# Reading a Helix-and-Loop Epitope: An Antibody Fv Against an ArsR/SmtB-Family Regulator

The target is a metalloregulator transcription factor of the ArsR/SmtB family, from Microbacterium. Proteins of this family typically release DNA when they bind metal ions. The binder is an antibody Fv, a VH paired with a VL.

Target sequence: MDEVEQEDMVFRALTDPTRRTILLLLGSAGQLSVSEISDHFPTIGRTAISAHLRVLREAGLVIEEKEGRRRLYQLGPNRASFAIEFLRQVYESSFVDEASGSRRGRPTREKQRDAQRFARRSVG

Starting binder, VH and VL: VH: QVQLQQSAAELARPGASVKMSCKASGYTFNNDHAHWIKQRPGQGLEWIGYIGITFNIIEYNQKFRDKTTLTADKSSSTAYMQLSSLTSEDSAVYYCARLVPKDRALYYWGQGTLVTVSA VL: QAVVTQESALTTSPGETVTLTCRSSTGAITDDYYVNWVQEKPDHLFTGLIGGTSYRIPGVPARFSGSLIGDKAALTITGAQTEDEAIYFCALATDADMVFGGGTKLTVL

Here is the predicted structure of the unmutated complex.
């Protein structure tokens, strides 16, 4: 599967509110079985919960680990890191403004040196 | 002995809002879900939605999604339902029922809160 | 949206076995879904009987049982008693929704 297809799978997996809630549950609880996950969705059948978990697993967002007779699910590696970075880049000025309050946009030492070089270039 | 105590009857005018409560006594529910059910005179039961008290997982019947707001206070084992923009169609008895998730069972039912909406 | 259908009324006698049914308009009720059975007695006294389709809630008399029969869910009362005269509702969890049936009025004569 090429990288674009993998990224599209992650976005598609995140469109469903039940799947997003499953990720939150696993982030909070660590590991849960299908039945323990299903307990939080008493109006949704077990087959549908299993299908959600399959979509999440195929997108790499959860992993299944066999422990004795139980199948435990947990968060996978952060396969959504590209989405996090994309959103950060799109809203970079908003992140900087909110995060810094009083020190908004204090650049790293390298960025500060680059800005000073640009300013001095006009002086010649 | 476990009991669900619901708040007192409400008399309201059209367009107003009411907020009712459902408090468990006898023990603290762990991971219980509070379900809300409407019953109008001479009619059956209509499921409104539920809130999972521990993780605030909320599901609404689509019919009631714009009408209702579900909240909970874990420390007091109390669930709340607010009805907004009241009309005569909202005149009913509203029940809370506590579902024990691992059993998928509505174990306990409150006594109901009567809401009367009149001009 | 599913419609859940129950018999409107049934009559039985003390000691008899009676079965109440619950049918979904969307197809067979399978063990993938969970069925609740709830009893309503006079003055709006609601009591849970069965959850998870067949799990009898602790404290409920052993004469009550839940099952799947064919395409339907069933509540069976084995050896009905006069105090079992009540309205019985089933509730079916359907695709992020829960739907109550119209209720069955059980008369015990």
């Amino acid at each position: 599967m090429d990288e674009v297809e993998q990224e599209d799978m992650v976005f598609r997996a995140l469109t469903d509110p039940t799947r997003r809630t499953i990720l939150l549950l696993l982030g909070s609880a660590g590991q849960l079985s299908v039945s323990e996950i299903s307990d939080h969705f008493p109006t949704i059948g077990r087959t549908a919960i299993s299908a959600h978990l399959r979509v999440l697993r195929e997108a790499g967002l959860v992993i299944e680990e066999k422990e004795g007779r139980r199948r435990l699910y947990q968060l996978g590696p952060n396969r959504a890191s590209f989405a996090i970075e994309f959103l950060r880049q799109v809203y970079e000025s908003s992140f900087v403004d909110e995060a810094s309050g009083s020190r908004r946009g204090r650049p790293t030492r390298e960025k500060q040196r680059d800005a000073q070089r640009f300013a001095r270039r006009s002086v010649g | 002995q476990v009991q669900l105590q619901q708040s007192a009857a409400e008399l309201a005018r059209p367009g107003a809002s009411v907020k009712m409560s459902c408090k468990a006594s006898g023990y603290t529910f762990n991971n219980d879900h509070a379900h809300w059910i409407k019953q109008r005179p001479g009619q059956g039961l209509e499921w409104i939605g539920y809130i999972g008290i521990t993780f605030n997982i909320i599901e609404y019947n689509q019919k009631f999604r714009d009408k209702t707001t579900l909240t909970a206070d874990k420390s007091s084992s109390t669930a709340y339902m607010q009805l907004s923009s009241l009309t005569s169609e909202d005149s009913a008895v509203y029940y809370c029922a506590r579902l024990v998730p691992k059993d998928r069972a509505l174990y306990y039912w409150g006594q109901g809160t009567l809401v009367t909406v009149s001009a | 949206q599913a419609v859940v259908t129950q018999e409107s009324a049934l009559t039985t006698s003390p000691g008899e076995t009676v079965t109440l049914t619950c049918r979904s308009s969307t197809g067979a009720i399978t063990d993938d879904y969970y069925v609740n059975w709830v009893q309503e007695k006079p003055d709006h006294l609601f009591t849970g009987l069965i959850g998870g389709t067949s799990y009898r809630i602790p404290g409920v008399p052993a004469r009550f049982s839940g099952s799947l029969i064919g395409d339907k869910a069933a509540l069976t009362i084995t050896g009905a008693q006069t105090e079992d005269e009540a309205i019985y509702f089933c509730a079916l969890a359907t695709d992020a929704d829960m739907v109550f049936g119209g209720g069955t009025k059980l008369t015990v004569l």

Residues are numbered sequentially along each chain shown, not by an antibody scheme. Every structure and every outcome here is computed; nobody has measured binding.

## The site

The epitope joins two surfaces. One is helical and includes target Thr21, Leu25 and Ser28, with Ser38, Asp39 and His40 nearby. The other is a loop, target Phe41 to Gly45, that leads into Arg46 and Thr47.

In the starting model, VH Phe55 and Ile57 (CDR-H2) cover the greasy patch around target Leu25 and His40. VH His33 (CDR-H1), Tyr50 (CDR-H2) and Leu99 (CDR-H3) rest on target Pro42. VH Arg104 (CDR-H3) forms a salt bridge with target Asp39, and its side chain hydrogen-bonds to the backbone of Ser38. On the VL side, Asp32 (CDR-L1) bonds with target Arg46 and Thr47, while CDR-L3 lies along Thr43.

## VH aspartate 32 to glutamate, with VL aspartate 95 to asparagine

This double mutant is predicted to bind worse than the starting design, which stays the running best. VH position 32, in CDR-H1, has no steady target contact before or after. In CDR-L3, VL Asp95 only grazes target Thr43, whereas Asn95 gains a backbone-to-backbone hydrogen bond there. Elsewhere, VL Asp32 loses its side-chain bond to the backbone of target Arg46 and its packing against Thr47. Those losses may outweigh the gain, but the two replacements cannot be separated.

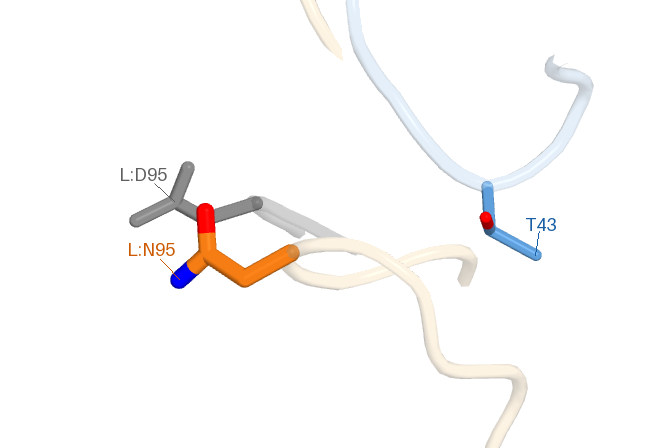
VL aspartate 95 to asparagine beside target Thr43, with the old side chain in gray, the new one in orange and the target residue in blue. In every panel, a dashed line is a polar contact in that particular model; the text follows the consensus of the predictions, so the two can differ.

## VH proline 101 to glycine, with VL aspartate 97 to glutamate

Predicted affinity rises sharply, and this mutant becomes the running best. VH Pro101, in CDR-H3, packs against target Asp39; Gly101 hardly meets it. VL position 97, in CDR-L3, merely skims Thr43 with either acid. The interface rearranges around them: VH Asn31 gains a hydrogen bond to target His40, Ile57 reaches Phe41, and Arg104 bonds to the Ser38 side chain. In exchange, VH His33 loses His40, Trp47 loses Thr43, and Tyr50 loses its bond to the His40 backbone. Glycine's small size and flexibility may let CDR-H3 settle better, though the pair shares the credit.

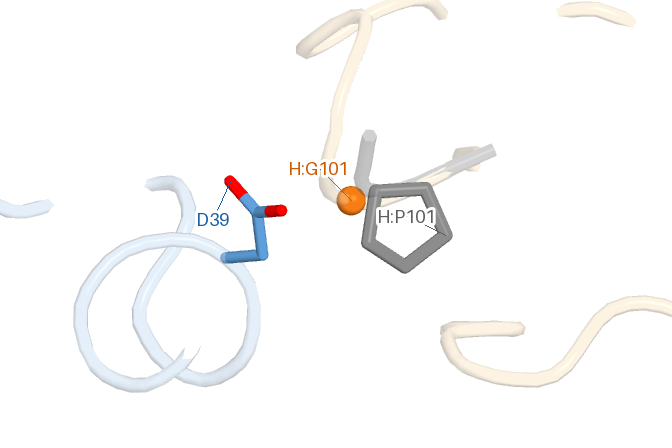
VH proline 101 to glycine beside target Asp39.

## VH histidine 33 to phenylalanine

Predicted affinity falls, and the mutant is set aside. His33 sits in CDR-H1 against target Pro42. Phe33 keeps that contact and adds His40, while VH Arg104 trades its salt bridge with Asp39 for side-chain bonds to the backbone of Phe41, Pro42 and Ile44. VH Phe55 loses Ser28 and Ala29. The tally does not clearly explain the decline; one possibility is that histidine's polarity, which phenylalanine lacks, matters here.

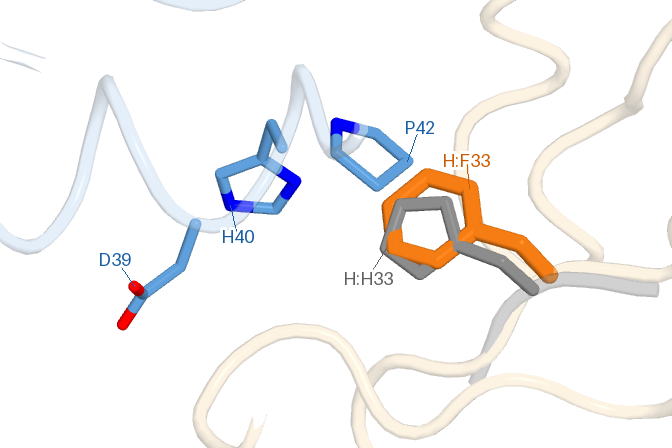
VH histidine 33 to phenylalanine, with target Asp39, His40 and Pro42.

## VH isoleucine 58 to arginine, with VH glycine 101 to phenylalanine

This mutant is predicted to bind far worse, so the running best stands. Ile58, in CDR-H2, just brushes target Arg120, and Gly101 lies lightly by Asp39. The model of the mutant offers no dependable placement, so its new contacts cannot be described. Bringing a positive arginine towards target Arg120 could cause repulsion, but the bulky phenylalanine arrives at the same time and may be equally to blame.

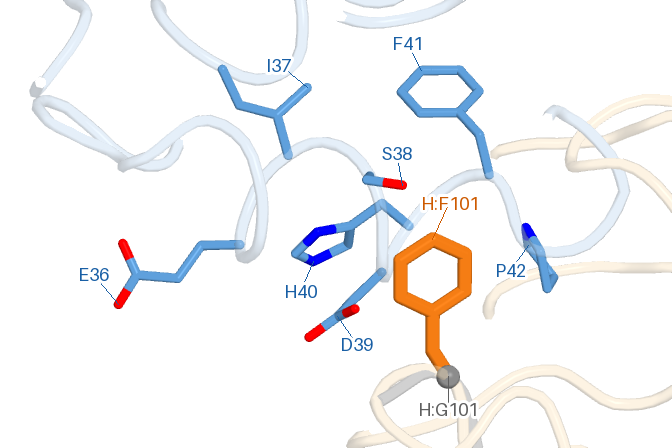
VH glycine 101 to phenylalanine, laid onto the earlier design's pose, near target Ser38, Asp39, His40 and Pro42.

## VH histidine 33 to phenylalanine, with VH phenylalanine 55 to tyrosine

Again the mutant is predicted to bind worse, and it is not carried forward. Phe33 touches target His40 and Pro42, as it does alone. Tyr55, in CDR-H2, keeps Leu25, Ser28 and His40 but gives up Ala29, and VL Asp32 gains a side-chain bond to the Arg46 backbone. Since Phe33 alone also lowers the prediction, it is a plausible cause; the effect of Tyr55 stays hidden.

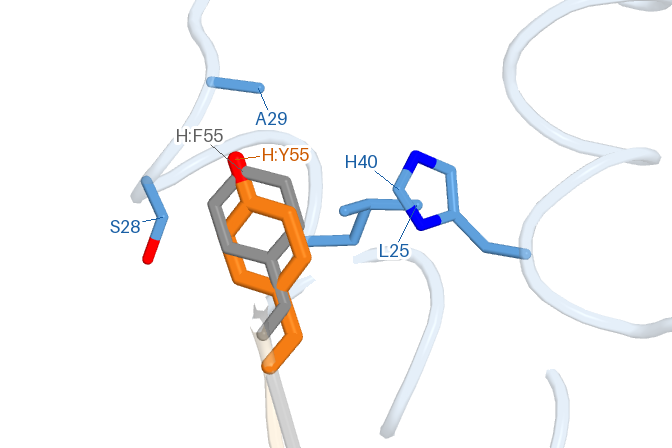
VH phenylalanine 55 to tyrosine over target Leu25, Ser28, Ala29 and His40.

## VH asparagine 56 to tyrosine, with VH glycine 101 to leucine

Predicted affinity drops steeply, leaving the running best in place. Asn56, in CDR-H2, makes no steady contact, and Gly101 only skirts target Asp39. Once more the mutant has no trustworthy pose to read. Both replacements add bulk, which may not fit; which of them does the harm is unresolved.

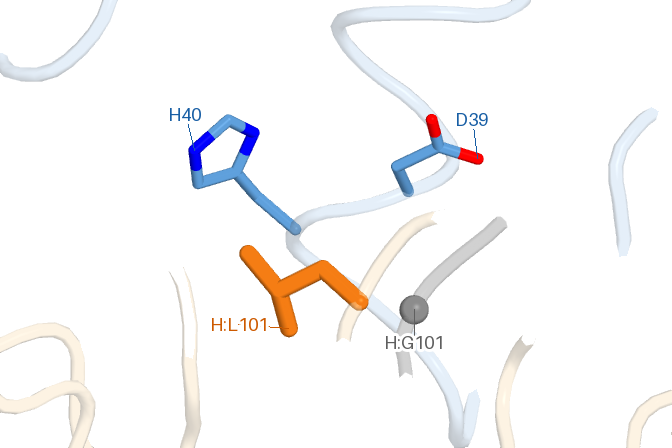
VH glycine 101 to leucine near target Asp39 and His40.

## VL threonine 94 to serine

Here the prediction is essentially unchanged, and the running best is kept. Thr94, in CDR-L3, shares a backbone-to-backbone hydrogen bond with target Thr43; Ser94 retains only a glancing touch. VH Arg104 swaps its salt bridge with Asp39 for side-chain bonds to the backbone of Phe41, Pro42 and Ile44. The replacement itself is mild, since serine is small and carries a hydroxyl like threonine.

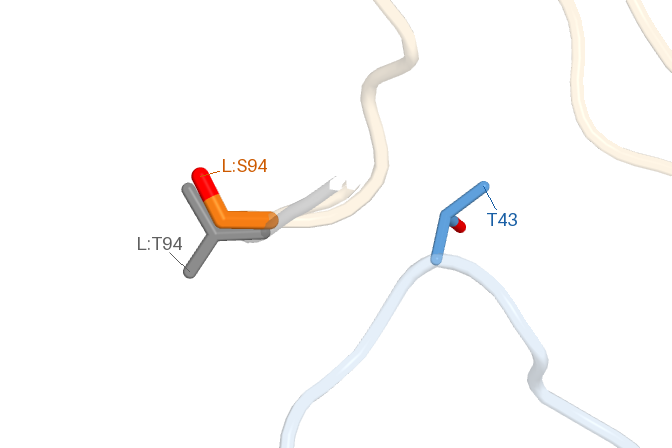
VL threonine 94 to serine beside target Thr43.

## VL tyrosine 34 to asparagine

This mutant is also predicted to bind about as well as the running best, and it is not adopted. Tyr34, in CDR-L1, packs on target Gly45 and hydrogen-bonds through its side chain to the Arg46 backbone. Asn34 bonds instead to the Pro42 backbone. VH Tyr50 regains a bond to the His40 backbone, and Arg104 again exchanges its salt bridge for bonds to the backbone of Pro42 and Ile44. Asparagine's polar side chain may compensate for the lost ring.

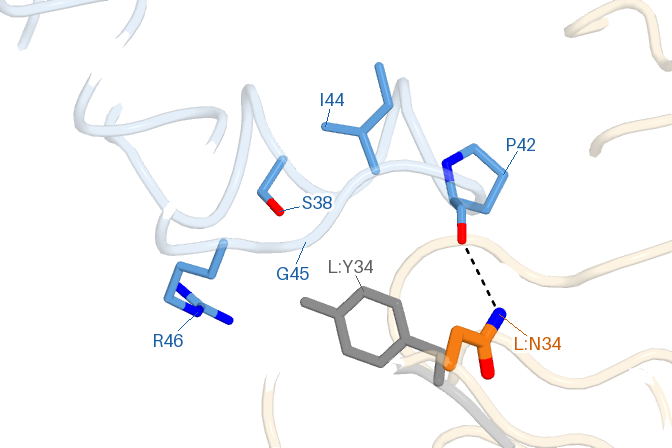
VL tyrosine 34 to asparagine among target Pro42, Gly45 and Arg46.

## VH phenylalanine 55 to asparagine and isoleucine 58 to leucine, with VL tyrosine 34 to asparagine and alanine 96 to methionine

Together these four replacements bring a large predicted loss, and none is kept. VH Phe55 packs on target Leu25, Ser28, Ala29 and His40; Asn55 keeps only a hydrogen bond to His40. Leu58 loses even the faint touch on Arg120. VL Asn34 bonds to the Pro42 backbone, as before, and Met96 preserves alanine's contacts with Thr43 and Ile44. Losing an aromatic ring from a greasy patch is a likely contributor, but the combination does not prove it.

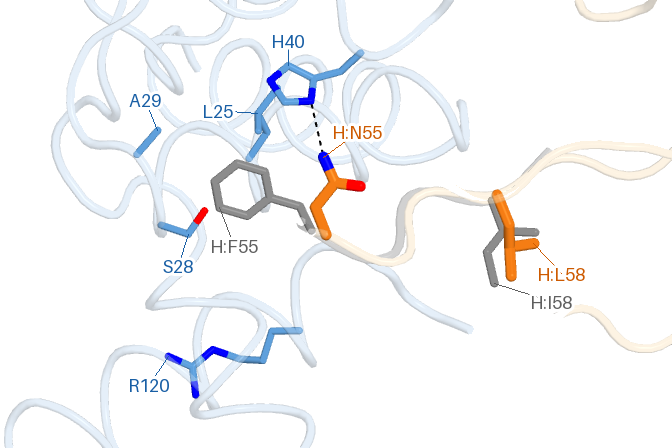
VH phenylalanine 55 to asparagine and isoleucine 58 to leucine, with target Leu25, Ser28, Ala29, His40 and Arg120.

## VL alanine 96 to lysine

Predicted affinity increases, and this mutant becomes the running best. Both Ala96 and Lys96, in CDR-L3, share a backbone-to-backbone hydrogen bond with target Thr43 and pack on Ile44. Meanwhile VH Phe55 loses Ala29, and VL Thr94 loses its backbone bond to Thr43. As a single replacement, lysine owns the gain, yet the contacts do not show where it comes from.

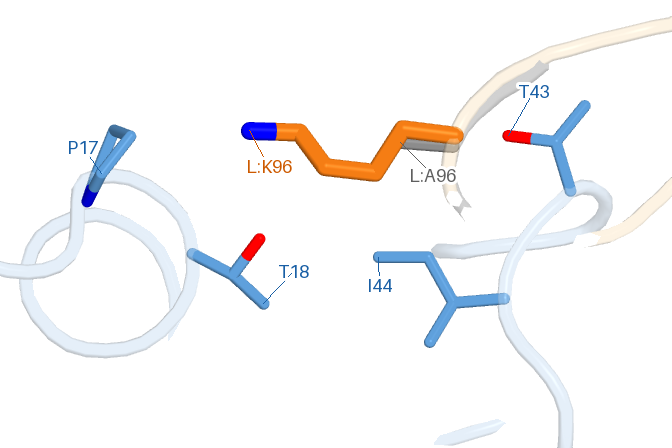
VL alanine 96 to lysine near target Pro17, Thr18, Thr43 and Ile44.

## VH asparagine 30 to lysine, asparagine 31 to threonine and phenylalanine 55 to tyrosine, with VL threonine 94 to glutamate

This mutant is predicted to bind better and takes over as the running best. In CDR-H1, Lys30 has no steady contact, like Asn30, and Thr31 still packs on target Asp39 and His40. Tyr55 covers Leu25, Ser28 and His40 as Phe55 does, and also reaches Ala29. VL Glu94 stays at the fringe of Thr43. VH Arg104 leaves Asp39 and gains side-chain bonds to the backbone of Pro42 and Ile44. Tyrosine preserves the aromatic ring at 55, but no single replacement can claim the gain.

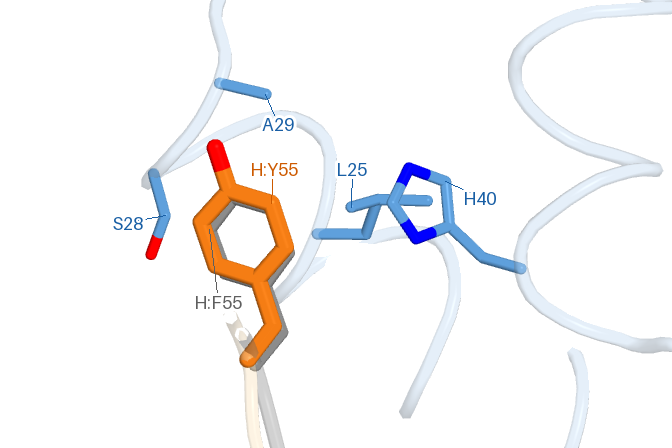
VH phenylalanine 55 to tyrosine, with the old binder laid onto the new pose, over target Leu25, Ser28, Ala29 and His40.

## VH asparagine 56 to glycine, leucine 99 to tyrosine and arginine 104 to lysine, with VL lysine 96 to glycine

The prediction barely moves, and the running best remains. VH Arg104 packs on target Pro42 and bonds to Ser38 and to the backbone of Ser38, Pro42 and Ile44; Lys104 offers a salt bridge with Asp39 instead. Tyr99 still packs on Pro42, and Gly56 is as idle as Asn56. VL Gly96 loses Ile44 but keeps backbone bonding to Thr43. Lysine's retained positive charge may help the mutant hold level, though gains and losses could be cancelling.

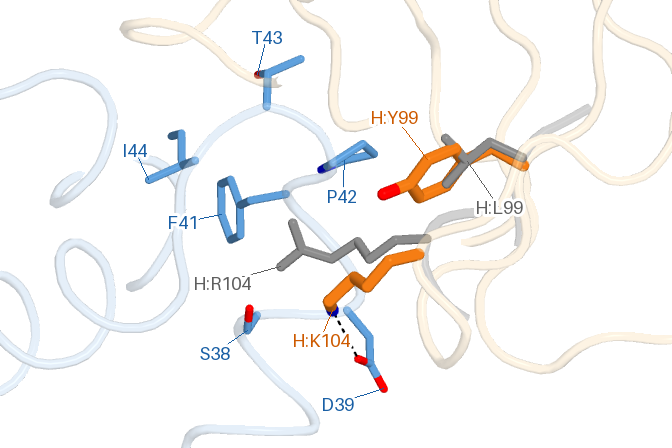
VH arginine 104 to lysine and leucine 99 to tyrosine, near target Ser38, Asp39, Pro42 and Ile44.

## VH arginine 104 to threonine

Predicted affinity collapses, and the mutant is rejected. Thr104 makes no steady contact, so the bonds to target Ser38, Pro42 and Ile44 all vanish. VL Asp32 gains contact with Thr47, evidently too little to compensate. With only one replacement, the inference is direct: threonine is too short and lacks the positive charge.

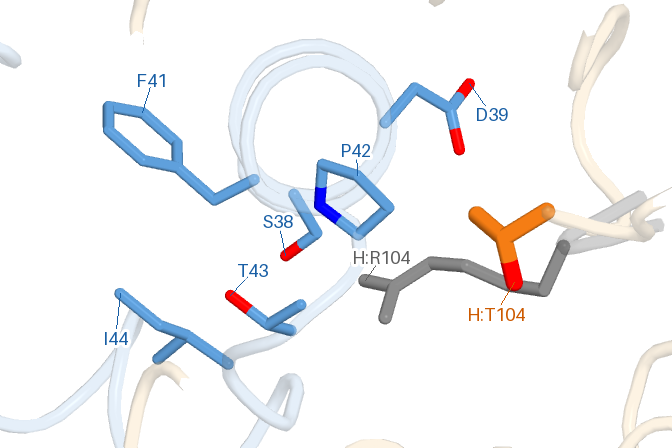
VH arginine 104 to threonine, near target Ser38, Asp39, Pro42 and Ile44.

## VH tyrosine 50 to alanine, asparagine 56 to glutamine, glycine 101 to lysine and arginine 104 to isoleucine

This mutant too is predicted to bind far worse and is discarded. Ala50 keeps target Pro42 but loses Thr43, while Gln56, Lys101 and Ile104 find no steady contact. The pose shifts: VH Tyr55 leaves Ser28 and Ala29, and Leu99 leaves Pro42. New contacts from VH His33 and Glu59 do not rescue it. Isoleucine cannot replace arginine's charge or hydrogen bonds, a likely part of the loss.

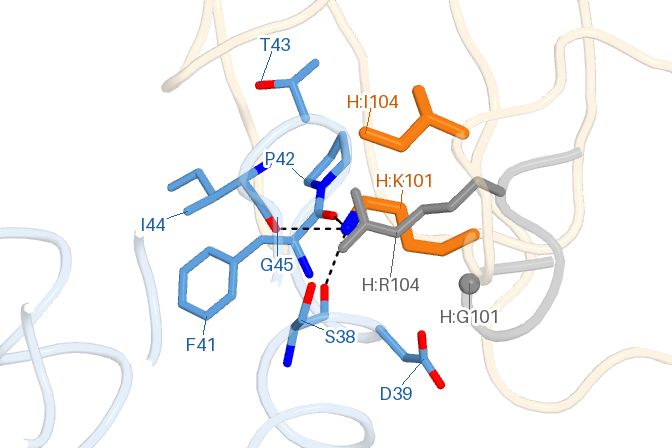
VH arginine 104 to isoleucine and glycine 101 to lysine, near target Ser38, Asp39, Pro42 and Ile44.

## The best design

The overall best is the mutant that brings in VH Lys30, Thr31 and Tyr55 with VL Glu94, built upon VH Gly101, VL Glu97 and VL Lys96. It is predicted to bind far better than the starting design.

Final binder, VH and VL: VH: QVQLQQSAAELARPGASVKMSCKASGYTFKTDHAHWIKQRPGQGLEWIGYIGITYNIIEYNQKFRDKTTLTADKSSSTAYMQLSSLTSEDSAVYYCARLVGKDRALYYWGQGTLVTVSA VL: QAVVTQESALTTSPGETVTLTCRSSTGAITDDYYVNWVQEKPDHLFTGLIGGTSYRIPGVPARFSGSLIGDKAALTITGAQTEDEAIYFCALAEDKEMVFGGGTKLTVL

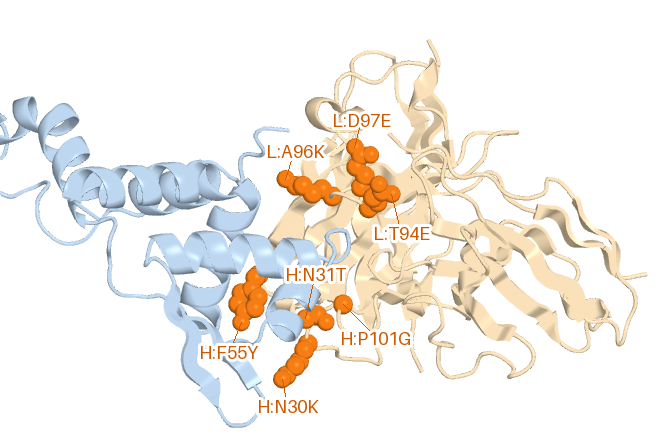
The whole final complex, with the target in pale blue, the binder in pale orange and the side chains that differ from the start as orange spheres.

## What this target wants from a binder

The predictions favor a long, positively charged side chain at VH 104, able to reach target Ser38, Asp39 and the Pro42 loop. Arginine is the best supported; lysine holds level in a combination, while threonine alone fails badly. At VH 55 they favor an aromatic ring over target Leu25, Ser28 and His40. Phenylalanine and tyrosine both appear in strong designs, and asparagine appears in a poor one.

At VH 33, histidine is preferred to phenylalanine. VH 101 seems to want glycine: phenylalanine, leucine and lysine all coincide with large losses, though always beside other replacements. VH Tyr50 and Leu99 supply useful packing on Pro42, and tyrosine at 99 is tolerated in a combination.

On the VL side, backbone bonding to target Thr43 recurs, and lysine at 96 helps when introduced alone, although glycine there is tolerated in a later combination. VL 34 and 94 are more forgiving. The main things to avoid are losing the positive charge at VH 104, adding bulk at VH 101 and stripping the ring from VH 55, the last two with the doubt that combined replacements leave.